User: I have two sequences to discuss, a target and a designed binder.
Target, the enzyme acylphosphatase: MLCHFSIPCVSDSMATGSGNVGSKETTNVSFVSCDFEVFGTVQGVFFRKHTQKEATKLNLVGWVKNASSGTVQGHMEGRKDNINKMKTWLRTTGSPKSKITKADFSNEKTITQLNGTSFNVNK
Starting binder, 81 residues: QRRKDLRRFIEVSREQLRLMRELEKIAGKPESDPERKRIWRLAQKYDAEQWRLMDEFNEKNGVSDDEFEKLVLEEEAKLDQ

Modelled complex:
């Protein structure tokens, strides 16, 4: 469990002299959770498959689907630096035949445990 | 034979794109609109057919999804010349 917690822990209730220790072996890793929606020519161009591939490379979990709005929507969770890299990829890159006009991100929050083990395409 | 299979996939993909453009024209209507629902359901049917054609091709030819996409892109580039 890392010394840096999102929430105060019991140990900070006492400025105890017994242990001015940071957490050690088992660190608490905080992750970022957010939703995304990608606009443009993004359906029918392998976008979901490339999203899965990139997210997996970045050790993200979540899912992606085609939406009736014509957009691609999804959810991703992982380390903040990799979430930021994925945001850039979703804004600027996508699949070879895609044309991205914008990417929106919402419901961003810090979480302490990933809600899944893989990044999946929802068909 | 491979080439014919790739062209069938491209045809299905292009039809899905056409349907998505039609859906875009009425995107201001609510998702409950009967015409929006009908077009979306048909687009989903073509999407499912794309996945089926890809899976069938890959099983028959012993190729990965990545190689399939590469072959499709190469074949589509020839059609666009």
């Amino acid at each position: 469990m890392l010394c840096h917690f999102s929430i105060p822990c019991v140990s900070d209730s006492m400025a105890t002299g017994s242990g001015n220790v940071g957490s050690k072996e088992t660190t608490n890793v905080s992750f970022v959770s957010c939703d995304f929606e990608v606009f443009g020519t993004v359906q029918g161009v392998f976008f979901r498959k490339h999203t899965q591939k990139e997210a997996t490379k970045l050790n993200l979990v979540g899912w992606v689907k085609n939406a009736s709005s014509g957009t691609v929507q999804g959810h991703m969770e992982g380390r903040k630096d990799n979430i930021n890299k994925m945001k850039t990829w979703l804004r600027t890159t996508g699949s070879p035949k895609s044309k991205i006009t914008k990417a929106d991100f919402s419901n961003e929050k810090t979480i302490t445990q990933l809600n899944g083990t893989s990044f999946n395409v929802n068909k | 034979q491979r080439r014919k299979d790739l062209r069938r996939f491209i045809e299905v993909s292009r039809e899905q794109l056409r349907l998505m453009r039609e859906l875009e024209k009425i995107a201001g209507k609510p998702e409950s609109d009967p015409e929006r629902k009908r077009i979306w359901r048909l687009a989903q049917k073509y999407d499912a057919e794309q996945w089926r054609l890809m899976d069938e091709f890959n099983e028959k030819n012993g190729v990965s999804d990545d190689e399939f996409e590469k072959l499709v892109l190469e074949e589509e580039a020839k059609l666009d010349q």
Where does the binder sit?

Advisor: It is a three-helix protein. Helix 1 runs along target loop G40 to F46 and reaches S69 and G70. Helix 2 covers N66, A67 and S68 with W40, while D47 pairs with R48 and W51 packs against V121 and K123. Helix 3 brings acids to a basic patch, K49, H50 and K53, and sets F68 against F46 and L73 against K97. Every structure here, and every verdict on an edit, is a computed estimate, not a measurement.

User: Take D66I first. D66 is on helix 3 and forms a salt bridge with the target's K53. What happens when it becomes isoleucine?

Advisor: The mutant underperforms the starting design in silico, so D66 stays. I66 keeps only slight contact with K53. The likely reason is charge: isoleucine is greasy and cannot pair with a lysine.

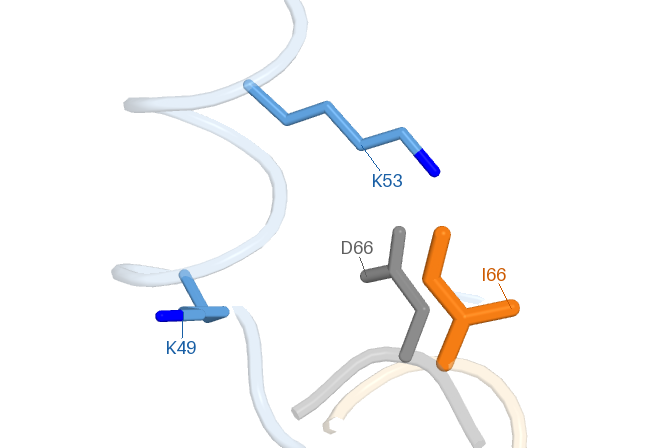
D66I on helix 3, with the old side chain in gray, the new one in orange and target residues K49 and K53 in blue. These views use one predicted model apiece and draw its polar contacts as dashes; the description keeps to bonds found in a majority of the models.

User: Next is W40F, on helix 2. W40 lies over the target's N66, A67 and S68. Does a smaller aromatic ring do the same job?

Advisor: Computed binding goes down, and W40 is retained. F40 still packs on A67 and S68 but no longer on N66. Nearby, the salt bridge to K49 passes from D65 to E69. The smaller ring probably covers less of the target.

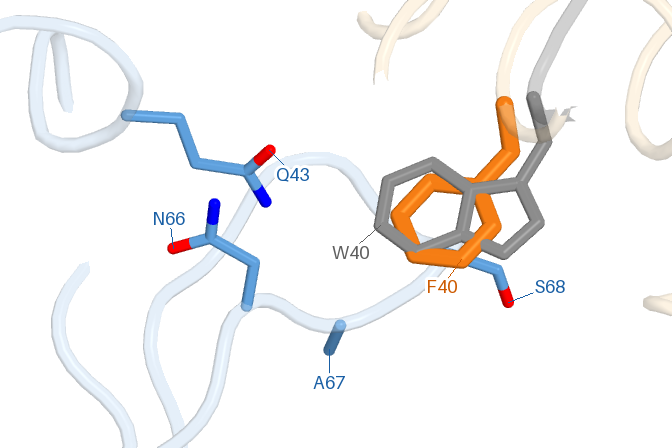
W40F on helix 2, facing target residues Q43, N66, A67 and S68.

User: What about Q16R? Q16, on helix 1, lightly touches the target's Q43, G44 and N66.

Advisor: There is a large predicted loss, and the incumbent is still the starting design. The model does not settle on a trustworthy arrangement of the two proteins, so R16 has no contacts worth interpreting. Why this edit unsettles the complex cannot be read from the contacts.

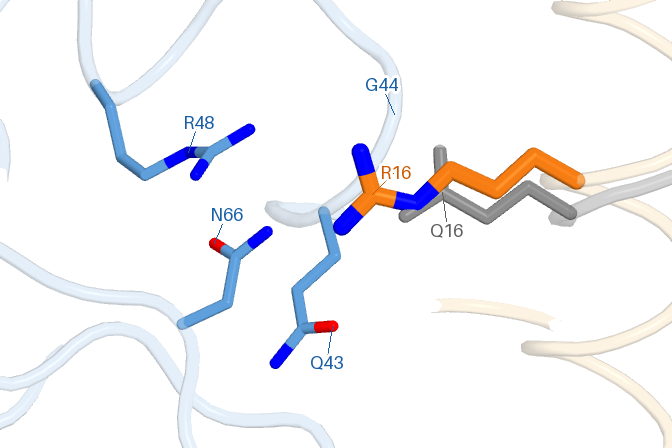
Q16R on helix 1, with target residues Q43, G44, R48 and N66.

User: Now S13A, one turn earlier on helix 1. S13 makes only a light contact with the target's G44.

Advisor: The predicted effect is positive, and S13A is carried forward. A13 makes the same light contact with G44 as the serine did, so the contacts don't explain the gain.

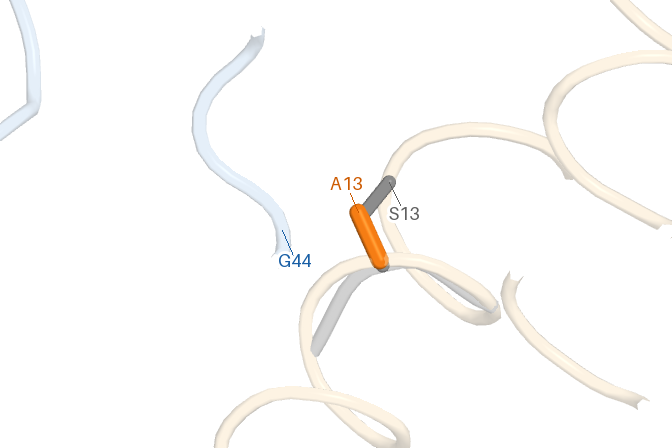
S13A on helix 1, beside target residue G44.

User: With S13A in place, W40Y tries another ring on helix 2. In this incumbent W40 packs on the target's Q43, N66, A67 and S68. Could a hydroxyl group help?

Advisor: This mutant underperforms in silico, and W40 remains. The Y40 side chain does hydrogen-bond to the backbone of N66 and A67, yet it packs only on A67 and S68. As with phenylalanine, the likely cost is lost coverage, which the new polar contacts don't appear to repay.

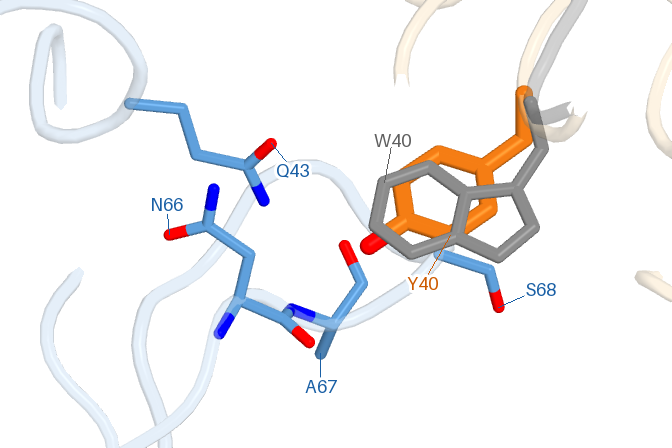
W40Y on helix 2, with target residues Q43, N66, A67 and S68.

User: Then F9W, near the start of helix 1. F9 packs on the target's F46. Does a bigger aromatic improve that?

Advisor: Predicted affinity falls, so F9 stays. W9 still packs on F46, but W51, over on helix 2, loses its packing on K49. Perhaps the larger ring is harder to accommodate, though the contacts offer only a partial explanation.

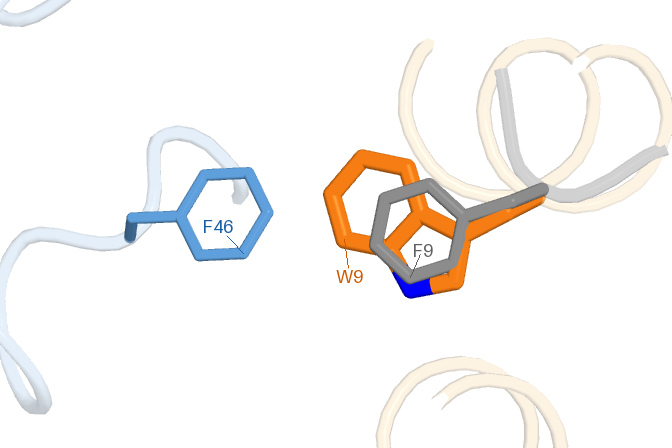
F9W on helix 1, against target residue F46.

User: L17N swaps a greasy residue for a polar one on helix 1. L17 packs on the target's V45. What does the prediction say?

Advisor: The mutant outperforms the incumbent in silico, and L17N joins S13A. N17 packs on T41 instead, while Q50, W51 and M54 of the binder now pack on V45. A plausible reading is that a smaller, polar side chain suits this loop, with V45 covered by helix 2.

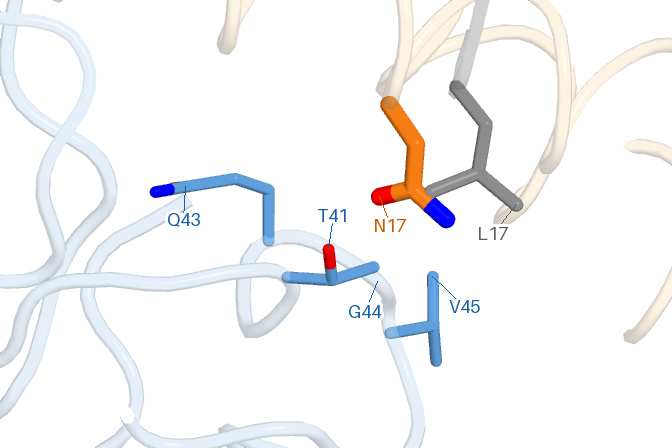
L17N on helix 1, near target residues T41, Q43, G44 and V45.

User: On that incumbent, consider E24Q, towards the end of helix 1. E24 lightly touches the target's F39, G40, S69 and G70.

Advisor: Computed binding is essentially unchanged, and E24 is kept. Q24 makes more contacts: its side chain hydrogen-bonds to the backbone of G40 and G70, its backbone pairs with that of S69, and it packs on G70 and T71. D80 also gains a salt bridge with K97. Why these additions bring no predicted benefit is not evident from the contacts.

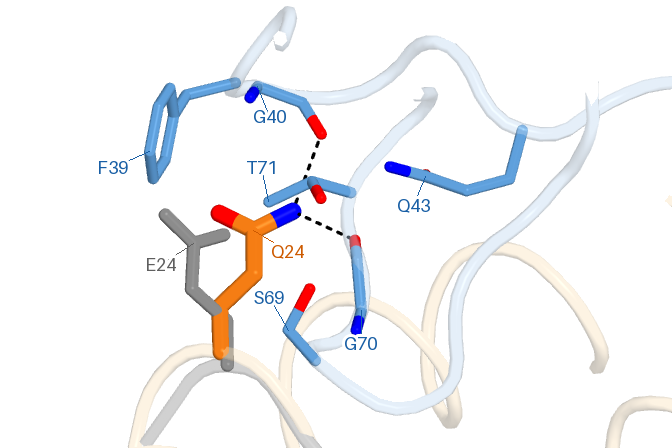
E24Q on helix 1, with target residues F39, G40, Q43, S69, G70 and T71.

User: Back to position 17, with N17K. N17 currently packs on the target's T41. Would a long, charged side chain reach further?

Advisor: The predicted effect is strongly negative, so N17 stays. K17 only grazes Q43, G44 and V45. Q50 and W51 lose their packing on V45, and R36 loses its hydrogen bond to S68. A likely factor is that the long, positive side chain finds no acidic partner here.

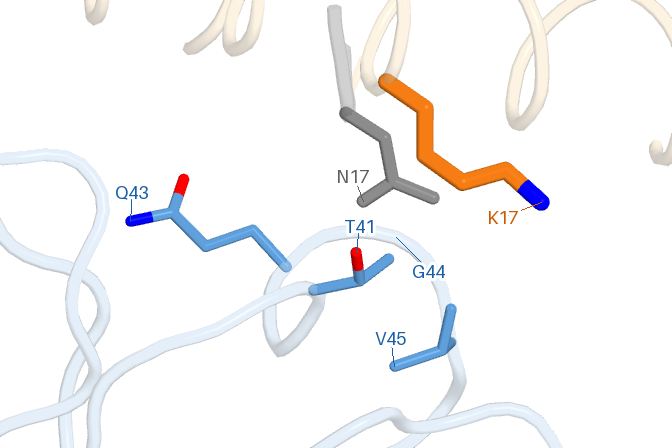
N17K on helix 1, with target residues T41, Q43, G44 and V45.

User: How about L23F, also on helix 1? L23 lightly touches the target's S68, S69 and G70.

Advisor: It brings a predicted loss, and L23 is retained. F23 packs more fully on S68 and G70, and W40 gains packing on Q43, but R36 loses its hydrogen bond to S68. The bulkier ring may disturb its surroundings more than its own packing repays.

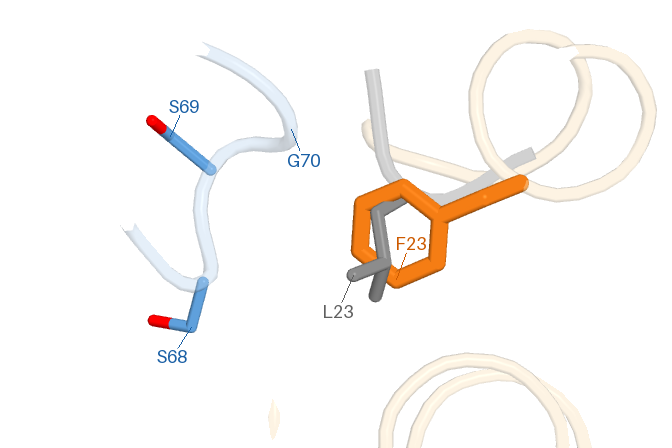
L23F on helix 1, over target residues S68, S69 and G70.

User: Q16R comes up again, this time with S13A and L17N present. Q16 now lightly touches the target's Q43, G44, R48 and N66. Is the answer the same?

Advisor: No, this time the mutant is on a par with the incumbent, which stays as it is. R16 hydrogen-bonds to Q43, but M20 loses its packing on Q43 and R36 loses its hydrogen bonds to S68. Those changes may offset one another. The contrast with the earlier attempt shows that an edit's predicted effect can depend on the rest of the design.

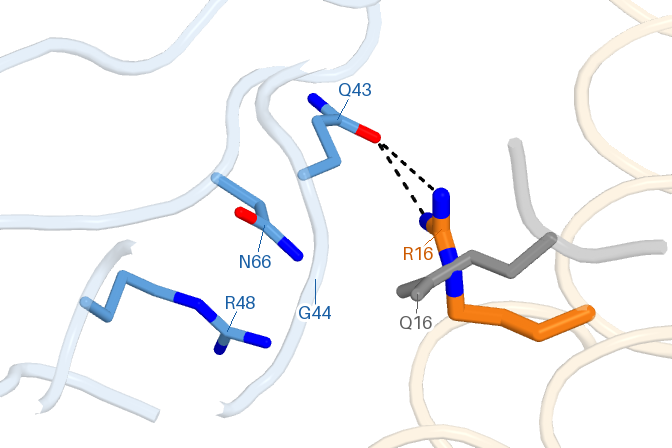
Q16R on helix 1 of the design carrying S13A and L17N, with target residues Q43, G44, R48 and N66.

User: E69D, on helix 3, keeps the charge but shortens the side chain. E69 packs on the target's F46 and H50 and hydrogen-bonds to H50.

Advisor: Computed binding goes down sharply, and E69 stays. D69 forms salt bridges with K49 and K53 and keeps a hydrogen bond to H50, and E76 pairs with K97. But the packing on F46 is gone, as are those of Q50 and W51 on V45 and the R36 hydrogen bond to S68. The shorter side chain probably cannot pair with the basic residues and cover F46 together.

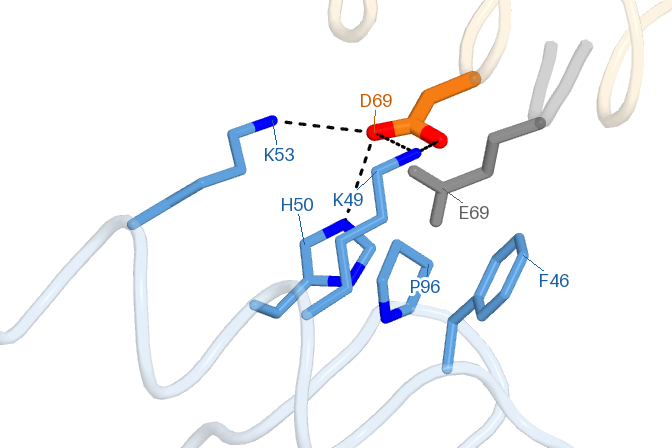
E69D on helix 3, with target residues F46, K49, H50, K53 and P96.

User: Now R36F, on helix 2. R36 hydrogen-bonds to the target's S68, through both its side chain and its backbone. Can packing replace that?

Advisor: The mutant falls far behind the incumbent in silico, so R36 remains. F36 does pack on S68, and E76 gains a salt bridge with K97. Still, a phenylalanine side chain cannot supply the hydrogen bonds that arginine made, which is the likeliest cause.

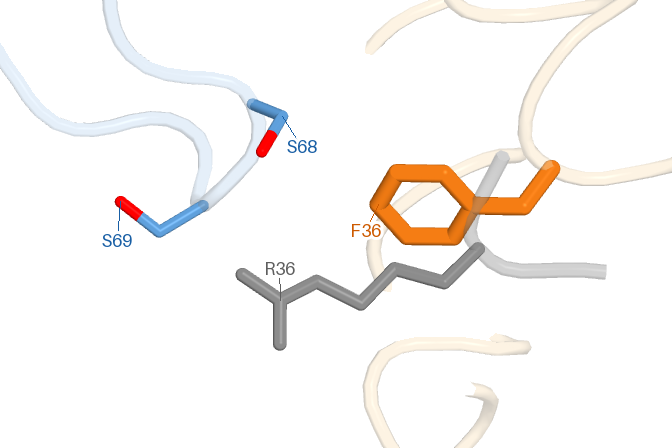
R36F on helix 2, facing target residues S68 and S69.

User: Q16E puts a negative charge at position 16. Q16 still has only light contacts with the target's Q43, G44, R48 and N66.

Advisor: The prediction shows no real change, and Q16 is kept. E16 hydrogen-bonds to N66, and no salt bridge with R48 appears. One added polar contact seems to count for little at this position.

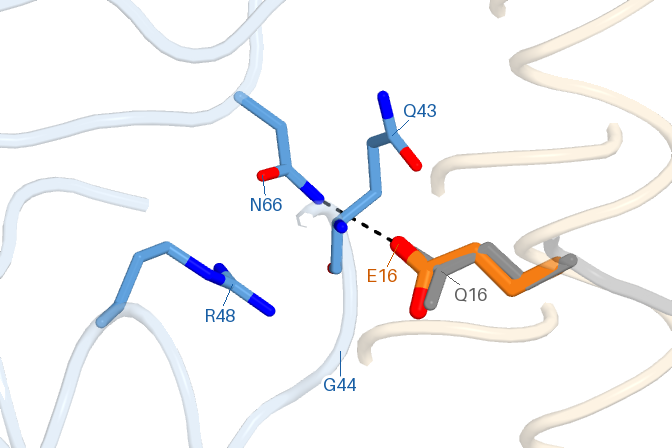
Q16E on helix 1, with target residues Q43, G44, R48 and N66.

User: What does M20A do? M20, in the middle of helix 1, packs on the target's Q43 and G70, and alanine is much smaller.

Advisor: Predicted affinity rises, and M20A joins S13A and L17N. A20 still packs on Q43 and G70. The N17 side chain now hydrogen-bonds to the backbone of Q43, E24 pairs with S69 backbone to backbone, and the backbone of D65 hydrogen-bonds to K49. In exchange, Q50 and W51 lose their packing on V45, and W51 also leaves K49. Less bulk may let helix 1 sit better against the loop.

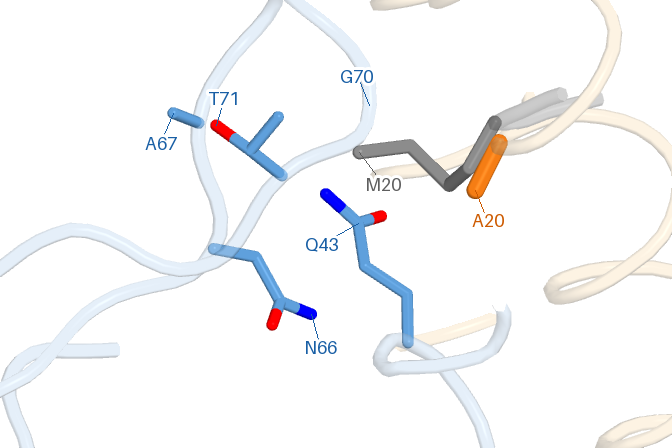
M20A on helix 1, with target residues Q43, N66, A67, G70 and T71.

User: On that design, E24R reverses the charge at position 24. E24 pairs with the target's S69, backbone to backbone.

Advisor: The mutant merely matches the incumbent, so E24 stays. The R24 side chain hydrogen-bonds to the backbone of G40 and G70 and packs on both, while V72 loses its packing on F46. The gains and the loss may roughly cancel.

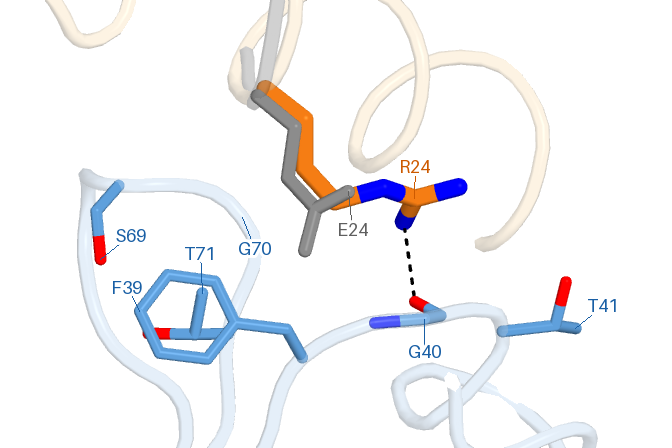
E24R on helix 1, with target residues F39, G40, T41, S69, G70 and T71.

User: Which design comes out on top, then?

Advisor: The one combining S13A, L17N and M20A. It outperforms the starting design by a wide margin in silico, and its modelled interface is a confident one, though whether it really binds is unknown.
Final binder: QRRKDLRRFIEVAREQNRLARELEKIAGKPESDPERKRIWRLAQKYDAEQWRLMDEFNEKNGVSDDEFEKLVLEEEAKLDQ

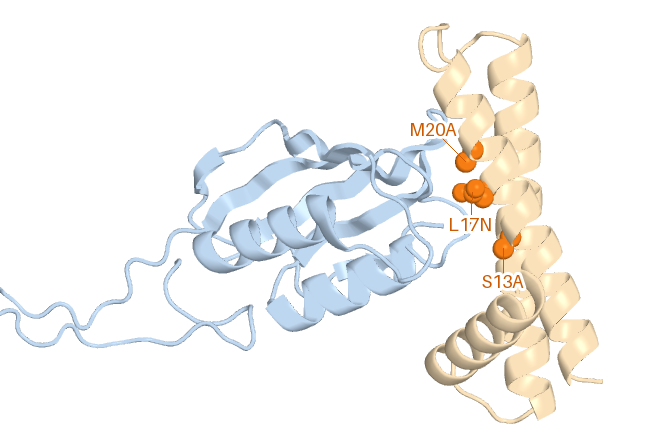
The whole final complex, with the target in pale blue, the binder in pale orange and the side chains that differ from the start as orange spheres.

User: What does this target want from a binder?

Advisor: The predictions favor a slim helix 1 along the loop from T41 to V45: alanine at 20, and a small polar asparagine at 17 rather than leucine or, far worse, lysine. Alanine at 13 also helps, for reasons the contacts leave open. L23 and F9 are better left alone than enlarged to phenylalanine and tryptophan.

On helix 2, keep the full width of W40 over N66, A67 and S68, since both smaller rings lose ground, and keep R36 to hydrogen-bond with S68. On helix 3, the basic patch calls for acids: D66 for K49 and K53, and E69, whose length also lets it cover F46. D47, W51, F68 and L73 make contacts in the final model too, but no edit tests them.

Positions 16 and 24 look tolerant in the later designs, although Q16R does badly in the original one. Avoid bulk where helix 1 meets the loop, and avoid giving up the charge at 66 or the hydrogen bonds at 36. Above all, don't judge an edit by its new contacts alone: W40Y, L23F and E69D all gain some and are still predicted to bind less well.